# Designing a nanobody against a Paraburkholderia death domain-containing protein

This site on a death domain-containing protein from Paraburkholderia poses a mixed chemical problem. Its helices and loops place hydrophobic side chains beside charged ones, so a binder must cover greasy surface while compensating any polar groups it takes away from water.

Target sequence: MVPYLSERENSIEHVNATCLRLFDRWCETRSVVPLTYLLRAWPMMNGDPETLRRLATALREIRRQHLHDSNDTAFQEICELSDCVEDLLALSSLPTWLTSGW

Starting nanobody: QVQLVETGGGLVQPGGSLRLSCTASGFTFDDLYDHWVRQAPGKGLEWLSGIKESTGKIFYADSVKGRFTISRDNAKNTLYLQMNSLQPDDTAVYFCAKLVRDDYGRFYTYWGQGTQVTVSS

Here is the predicted structure of the unmutated complex.
């Protein structure tokens, strides 16, 4: 089954590009805690389920324990990113042979 | 394949200095960031410093700003961390890390194996 490979690859690219933007921003603000969470889980190489779970966990922790600054744009990006990762994780519950194209 | 090798760790007295080196070998596609990170005994990773490759801009965690200096020698493909005024709570394994993007748009972080820094009387 091939239709998920193109959308999946685009979603992974979007997740990684967004993570890089957040990484850049947190370096600028010297935000050690979210950087540390992100370093543990990112980047995703191929978006495998284990890596997706680590990133989802890191994003939830960043939201919960360390409120980002009052910048609504950063908060919105984190929420959108978390949703995208959760969607990718839901798709990863499909059997590997179905998603890899026998 | 990129390989990172850290050197320069060791035992030092409080107030002392060390210079860590991280030499990269192998092919890299598109370097995005170079970092120093540490892990103290029984604790998680702590990001310390980084260089953004596209701009050369340098960043420091507040905990090390003014004491540590990151630099890079492109001719030797080596990242440095000069650490001054070391205290016992700087005791940790220090890692270099390199964030890259390959020709297919995939991101990778390569990690060195770490070098032990121990600050003790």
């Amino acid at each position: 089954m091939v239709p998920y490979l193109s959308e999946r690859e685009n979603s992974i690219e979007h997740v990684n590009a967004t993570c890089l933007r957040l990484f850049d921003r947190w370096c600028e603000t010297r935000s050690v805690v979210p950087l540390t969470y992100l370093l543990r889980a990112w980047p995703m190489m191929n978006g495998d389920p284990e890596t997706l779970r680590r990133l989802a966990t890191a994003l939830r922790e960043i939201r919960r324990q360390h409120l980002h600054d009052s910048n609504d744009t950063a908060f919105q990006e984190i929420c959108e990113l978390s949703d995208c990762v959760e969607d990718l994780l839901a798709l990863s519950s499909l059997p590997t042979w179905l998603t890899s194209g026998w | 394949q990129v390989q990172l090798v850290e050197t320069g760790g060791g035992l030092v007295q409080p107030g002392g200095s060390l210079r860590l080196s991280c030499t990269a070998s192998g092919f890299t596609f598109d370097d995005l960031y170079d970092h120093w990170v540490r892990q103290a005994p029984g604790k998680g990773l702590e990001w310390l410093s980084g260089i953004k490759e596209s701009t050369g801009k340098i960043f420091y965690a507040d905990s090390v700003k003014g004491r540590f200096t990151i630099s890079r020698d492109n001719a030797k493909n080596t990242l440095y961390l000069q650490m001054n005024s070391l205290q016992p709570d700087d005791t940790a394994v220090y890692f270099c890390a390199k964030l890259v993007r390959d020709d297919y748009g995939r991101f990778y972080t390569y990690w060195g194996q770490g070098t032990q820094v121990t600050v003790s009387s």

All structures and mutation effects here come from computational prediction, not measurement. Numbering runs sequentially along each chain, without an antibody scheme. Each round mutates the template, meaning the best design so far.

## Round 1: H35Y and T109H

The binder's H35, in CDR1, rests against target F23, while T109, in CDR3, grazes target W42 and P43. Together, H35Y and T109H are disfavored by the calculation. No reliable pose emerges, and neither mutation can be blamed alone.

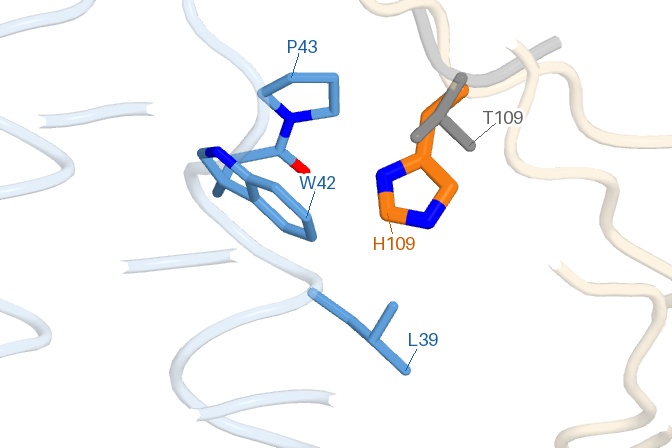
T109H beside target L39, W42 and P43, with the old side chain gray, the new one orange and target residues blue. Throughout, dashed lines are the polar contacts of just the one model drawn; the text goes by what most predictions agree on, which may be fewer bonds.

## Round 2: F59W

In CDR2, F59 lies against target C27 and E28. The predicted effect of tryptophan here is negative. The larger ring may fit poorly, but the modelled complex is too uncertain to tell.

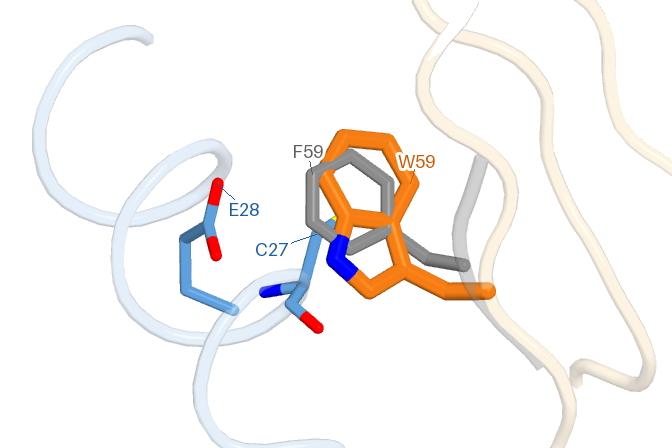
F59W with target C27 and E28.

## Round 3: E53I

E53, also in CDR2, makes no consistent contact with the target. E53I is predicted to strengthen binding and joins the template. Isoleucine makes no lasting contact either, so the contacts do not explain the gain.

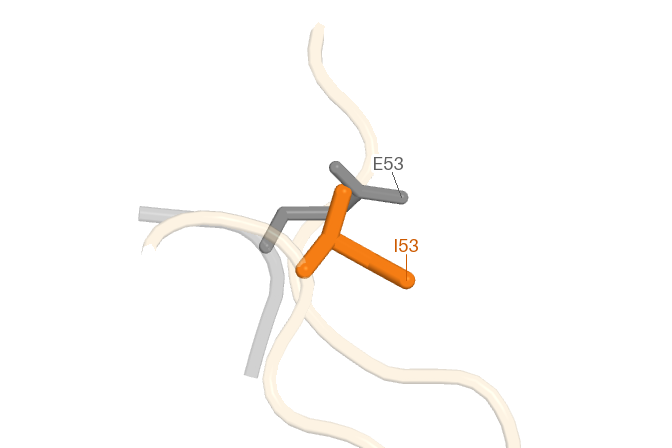
E53I, with no target residue near enough to draw.

## Round 4: D31V

D31 in CDR1 has no stable partner on the target. Valine leaves the prediction essentially unchanged and is not kept. It too finds no partner, suggesting that this position contributes little.

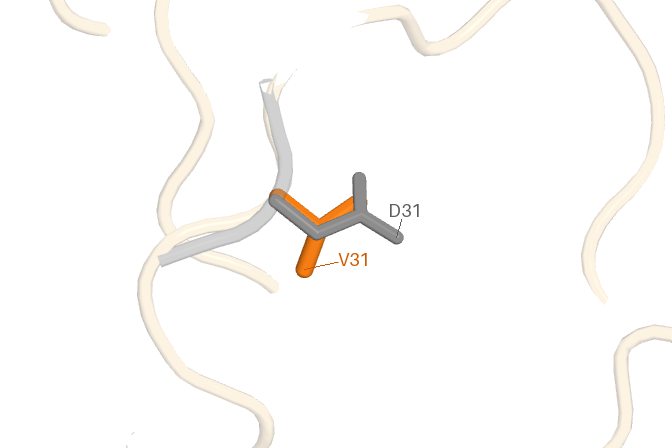
D31V, with no target residue within drawing range.

## Round 5: T109W

The binder's small T109 only brushes target W42 and P43. The tryptophan variant is expected to be a weaker binder. Yet W109 reaches target F23, L39 and P43 and hydrogen-bonds to the W42 backbone. Accommodating its bulk may cost more than these contacts return.

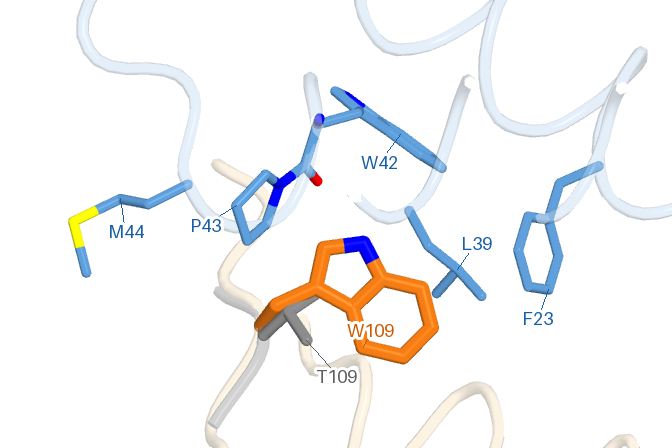
T109W among target F23, L39, W42, P43 and M44.

## Round 6: Y33F

Y33 in CDR1 sits against target F23, D24 and C27 and hydrogen-bonds to D24. Y33F, which removes only the hydroxyl, is predicted to weaken binding greatly.

F33 touches target F23 and L39, and the bond to D24 is gone. Binder H35 also loses target F23, and binder W47 loses its backbone hydrogen bond with target T36. The hydroxyl probably helps hold the wider interface in register.

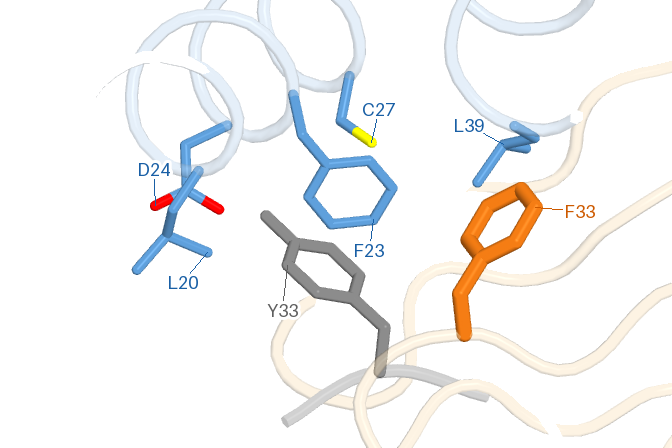
Y33F with target L20, F23, D24, C27 and L39.

## Round 7: Y33A

Y33A removes both the binder's ring, which covers target F23 and C27, and the hydroxyl bonded to target D24. The calculation strongly disfavors it. No dependable pose remains, consistent with an anchoring role for tyrosine.

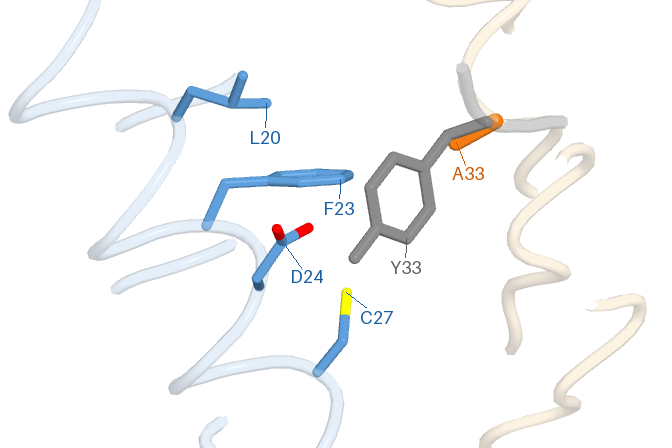
Y33A facing target L20, F23, D24 and C27.

## Round 8: K57N

K57 in CDR2 leans on target E28 and forms a salt bridge with it. The predicted effect of K57N is neutral, and the template retains lysine. Asparagine has no persistent target contact, so the bridge seems dispensable, perhaps because water solvates the separated charges about as well.

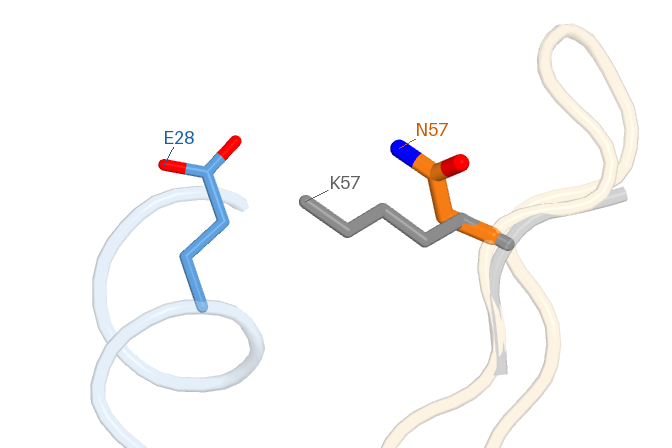
K57N near target E28.

## Round 9: L99I and F107Y

In CDR3, L99 and F107 both touch target W42 and P43, and F107 also covers target N16 and L20. The double mutant is expected to bind more weakly.

I99 trades target P43 for F23, Y107 loses target W42, and binder T109 gains a hydrogen bond to the W42 backbone. Altered packing around W42 and P43 may be responsible, but the two mutations cannot be separated.

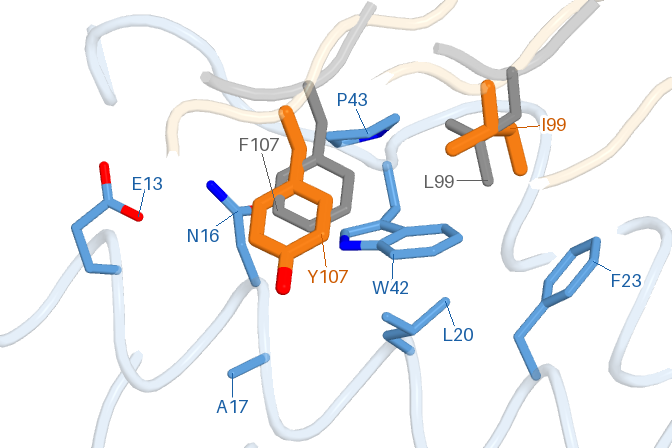
F107Y and L99I with target E13, N16, A17, L20, F23, W42 and P43.

## Round 10: Y33V and L99D

Binder Y33 engages target F23, D24 and C27, while binder L99 meets target W42 and P43. Substituting valine and aspartate has a large negative predicted effect, with no trustworthy pose. Losing tyrosine could suffice to explain this, although a charge against hydrophobic surface may add a penalty.

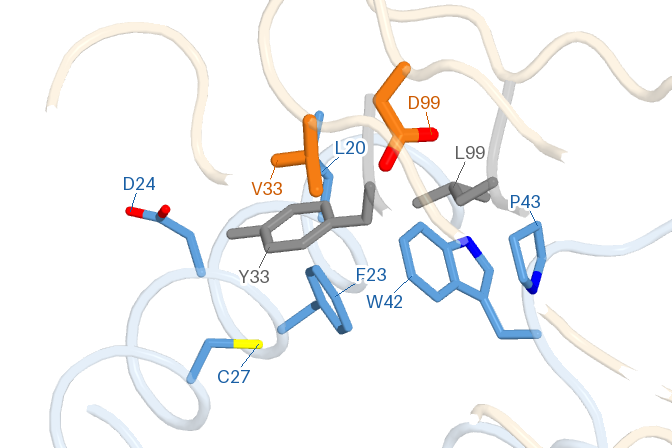
Y33V and L99D with target L20, F23, D24, C27, W42 and P43.

## Round 11: F107L

The binder's F107 spans target N16, L20, W42 and P43. Leucine is favored by the calculation and is carried forward. L107 keeps N16, L20 and P43 as partners, so a smaller, flexible hydrophobe may simply fit this surface better than a flat ring.

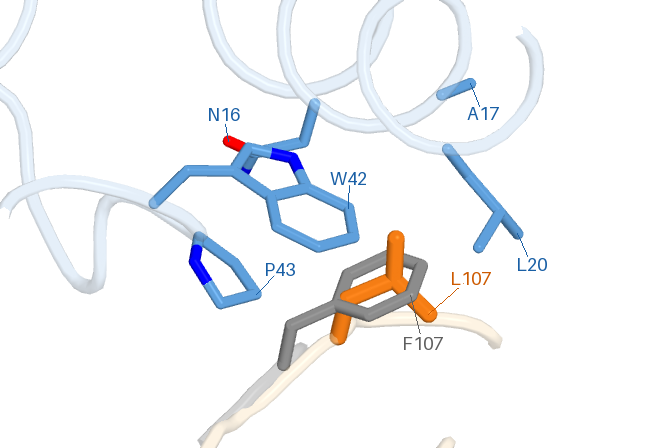
F107L beside target N16, A17, L20, W42 and P43.

## Round 12: H35L and T109M

Binder H35 contacts target F23, and binder T109 scarcely reaches target W42 and P43. H35L with T109M is predicted to strengthen binding, and both enter the template.

The new leucine stays against F23, while methionine settles onto W42 and P43. Leucine plausibly offers the aromatic ring a less polar neighbor, and methionine may bend into space that suits rigid tryptophan poorly. The credit belongs to the pair.

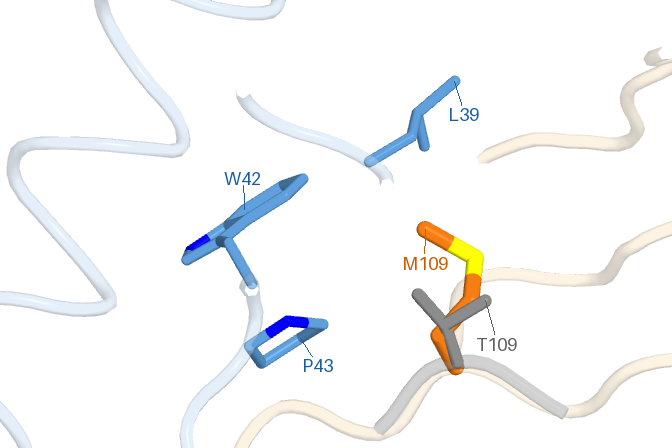
T109M with target L39, W42 and P43.

## Round 13: L32Y and L35H

In CDR1, L32 skims target L20 and L35 adjoins target F23. Introducing Y32 while restoring H35 gives a negative predicted effect. Y32 makes fuller contact with L20, and histidine still touches F23. This fits a preference for leucine at binder position 35, but the tyrosine could also be responsible.

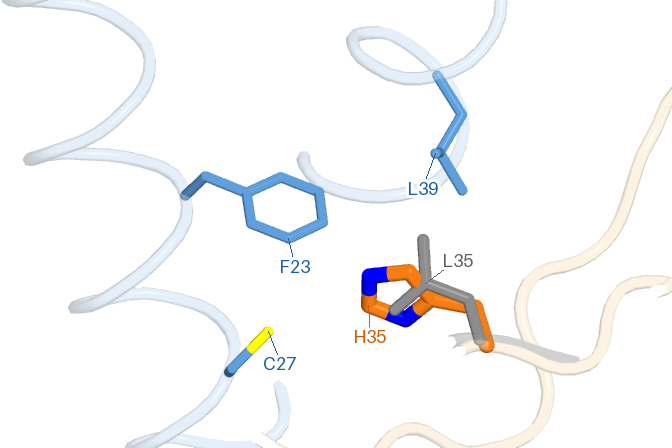
Binder L35H near target F23, C27 and L39.

## Round 14: F59M and Y108S

Binder F59 covers target C27 and E28, and Y108 in CDR3 rests on target M45. The calculation is largely indifferent to F59M with Y108S, so the template stands. M59 keeps C27, S108 still meets M45, and binder L99 gains target F23. Neither ring appears essential, though opposing effects could cancel.

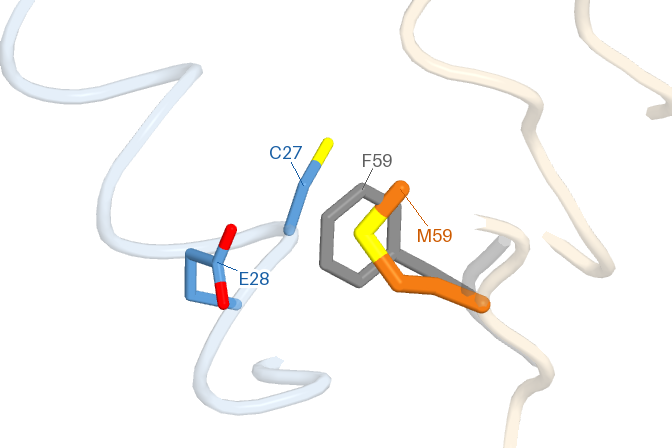
F59M alongside target C27 and E28.

## Round 15: Y33W and K57G

Binder Y33 lies on target F23 and C27 and hydrogen-bonds to D24, while binder K57 pairs with target E28. With tryptophan and glycine in their places, predicted binding is about the same, and neither is adopted.

W33 preserves both the packing and the hydrogen bond, whereas G57 lets go of E28. Binder L32 and W47 gain contact with target L20 and C27, respectively, and the backbone hydrogen bond with target T36 passes from binder W47 to L45. Unlike phenylalanine, tryptophan carries a hydrogen-bond donor, which probably explains its tolerance here.

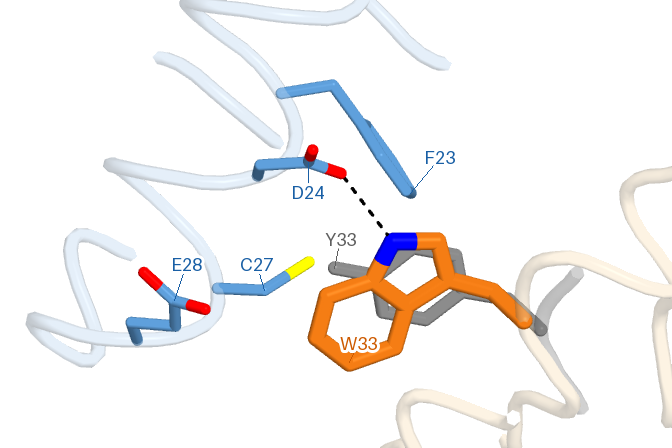
Y33W with target F23, D24, C27 and E28.

## Round 16: K52N

K52 in CDR2 forms a salt bridge with target D24. K52N makes no clear difference to the prediction, and lysine stays. Asparagine only just reaches D24, suggesting that this charge pair matters less than the hydrogen bond from binder Y33.

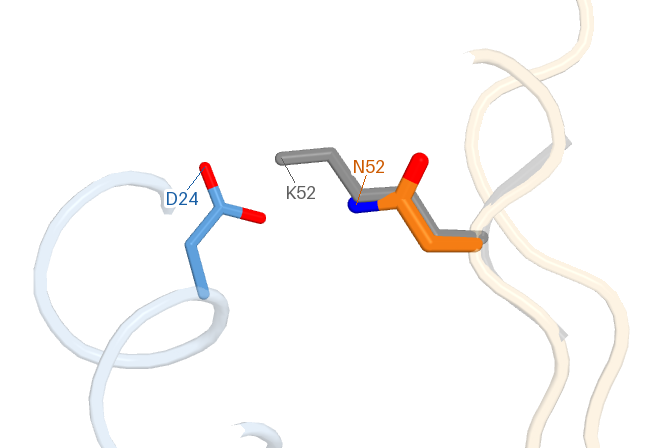
K52N near target D24.

## What the predictions favor

The best design combines H35L, E53I, F107L and T109M. It has a confidently modelled interface and is expected to be a far stronger binder than the starting nanobody.

Final sequence: QVQLVETGGGLVQPGGSLRLSCTASGFTFDDLYDLWVRQAPGKGLEWLSGIKISTGKIFYADSVKGRFTISRDNAKNTLYLQMNSLQPDDTAVYFCAKLVRDDYGRLYMYWGQGTQVTVSS

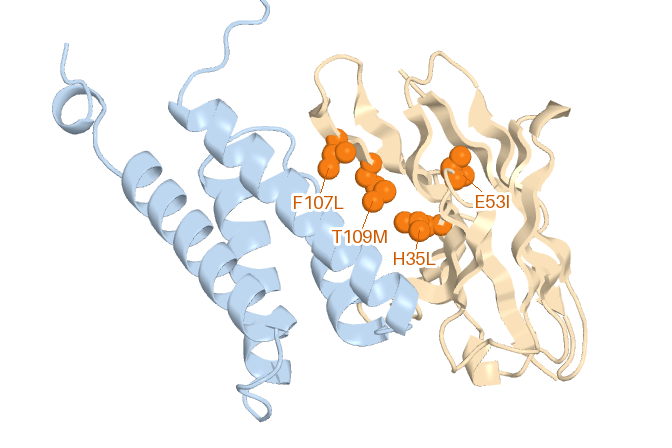
The final complex, with the target pale blue, the binder pale orange and side chains that differ from the start as orange spheres.

Above all, the predictions favor an aromatic hydrogen-bond donor at binder position 33, covering target F23 and C27 while satisfying D24. Tyrosine serves, as does tryptophan when tested alongside K57G.

Around this anchor, they favor medium-sized, flexible hydrophobes. Binder L35 meets target F23, binder L99 and M109 cover target W42 and P43, and binder L107 extends from that pair to target N16 and L20 in the final model. Framework W47 covers target V32, L35 and L39, although its importance is untested. Binder I53 is favored without an evident contact.

The salt bridges from binder K52 and K57 each appear replaceable. The changes to avoid are loss of the donor at binder position 33 and bulky tryptophan at 59 or 109. On this surface, predicted binding seems to depend more on how a side chain fits than on how much it touches.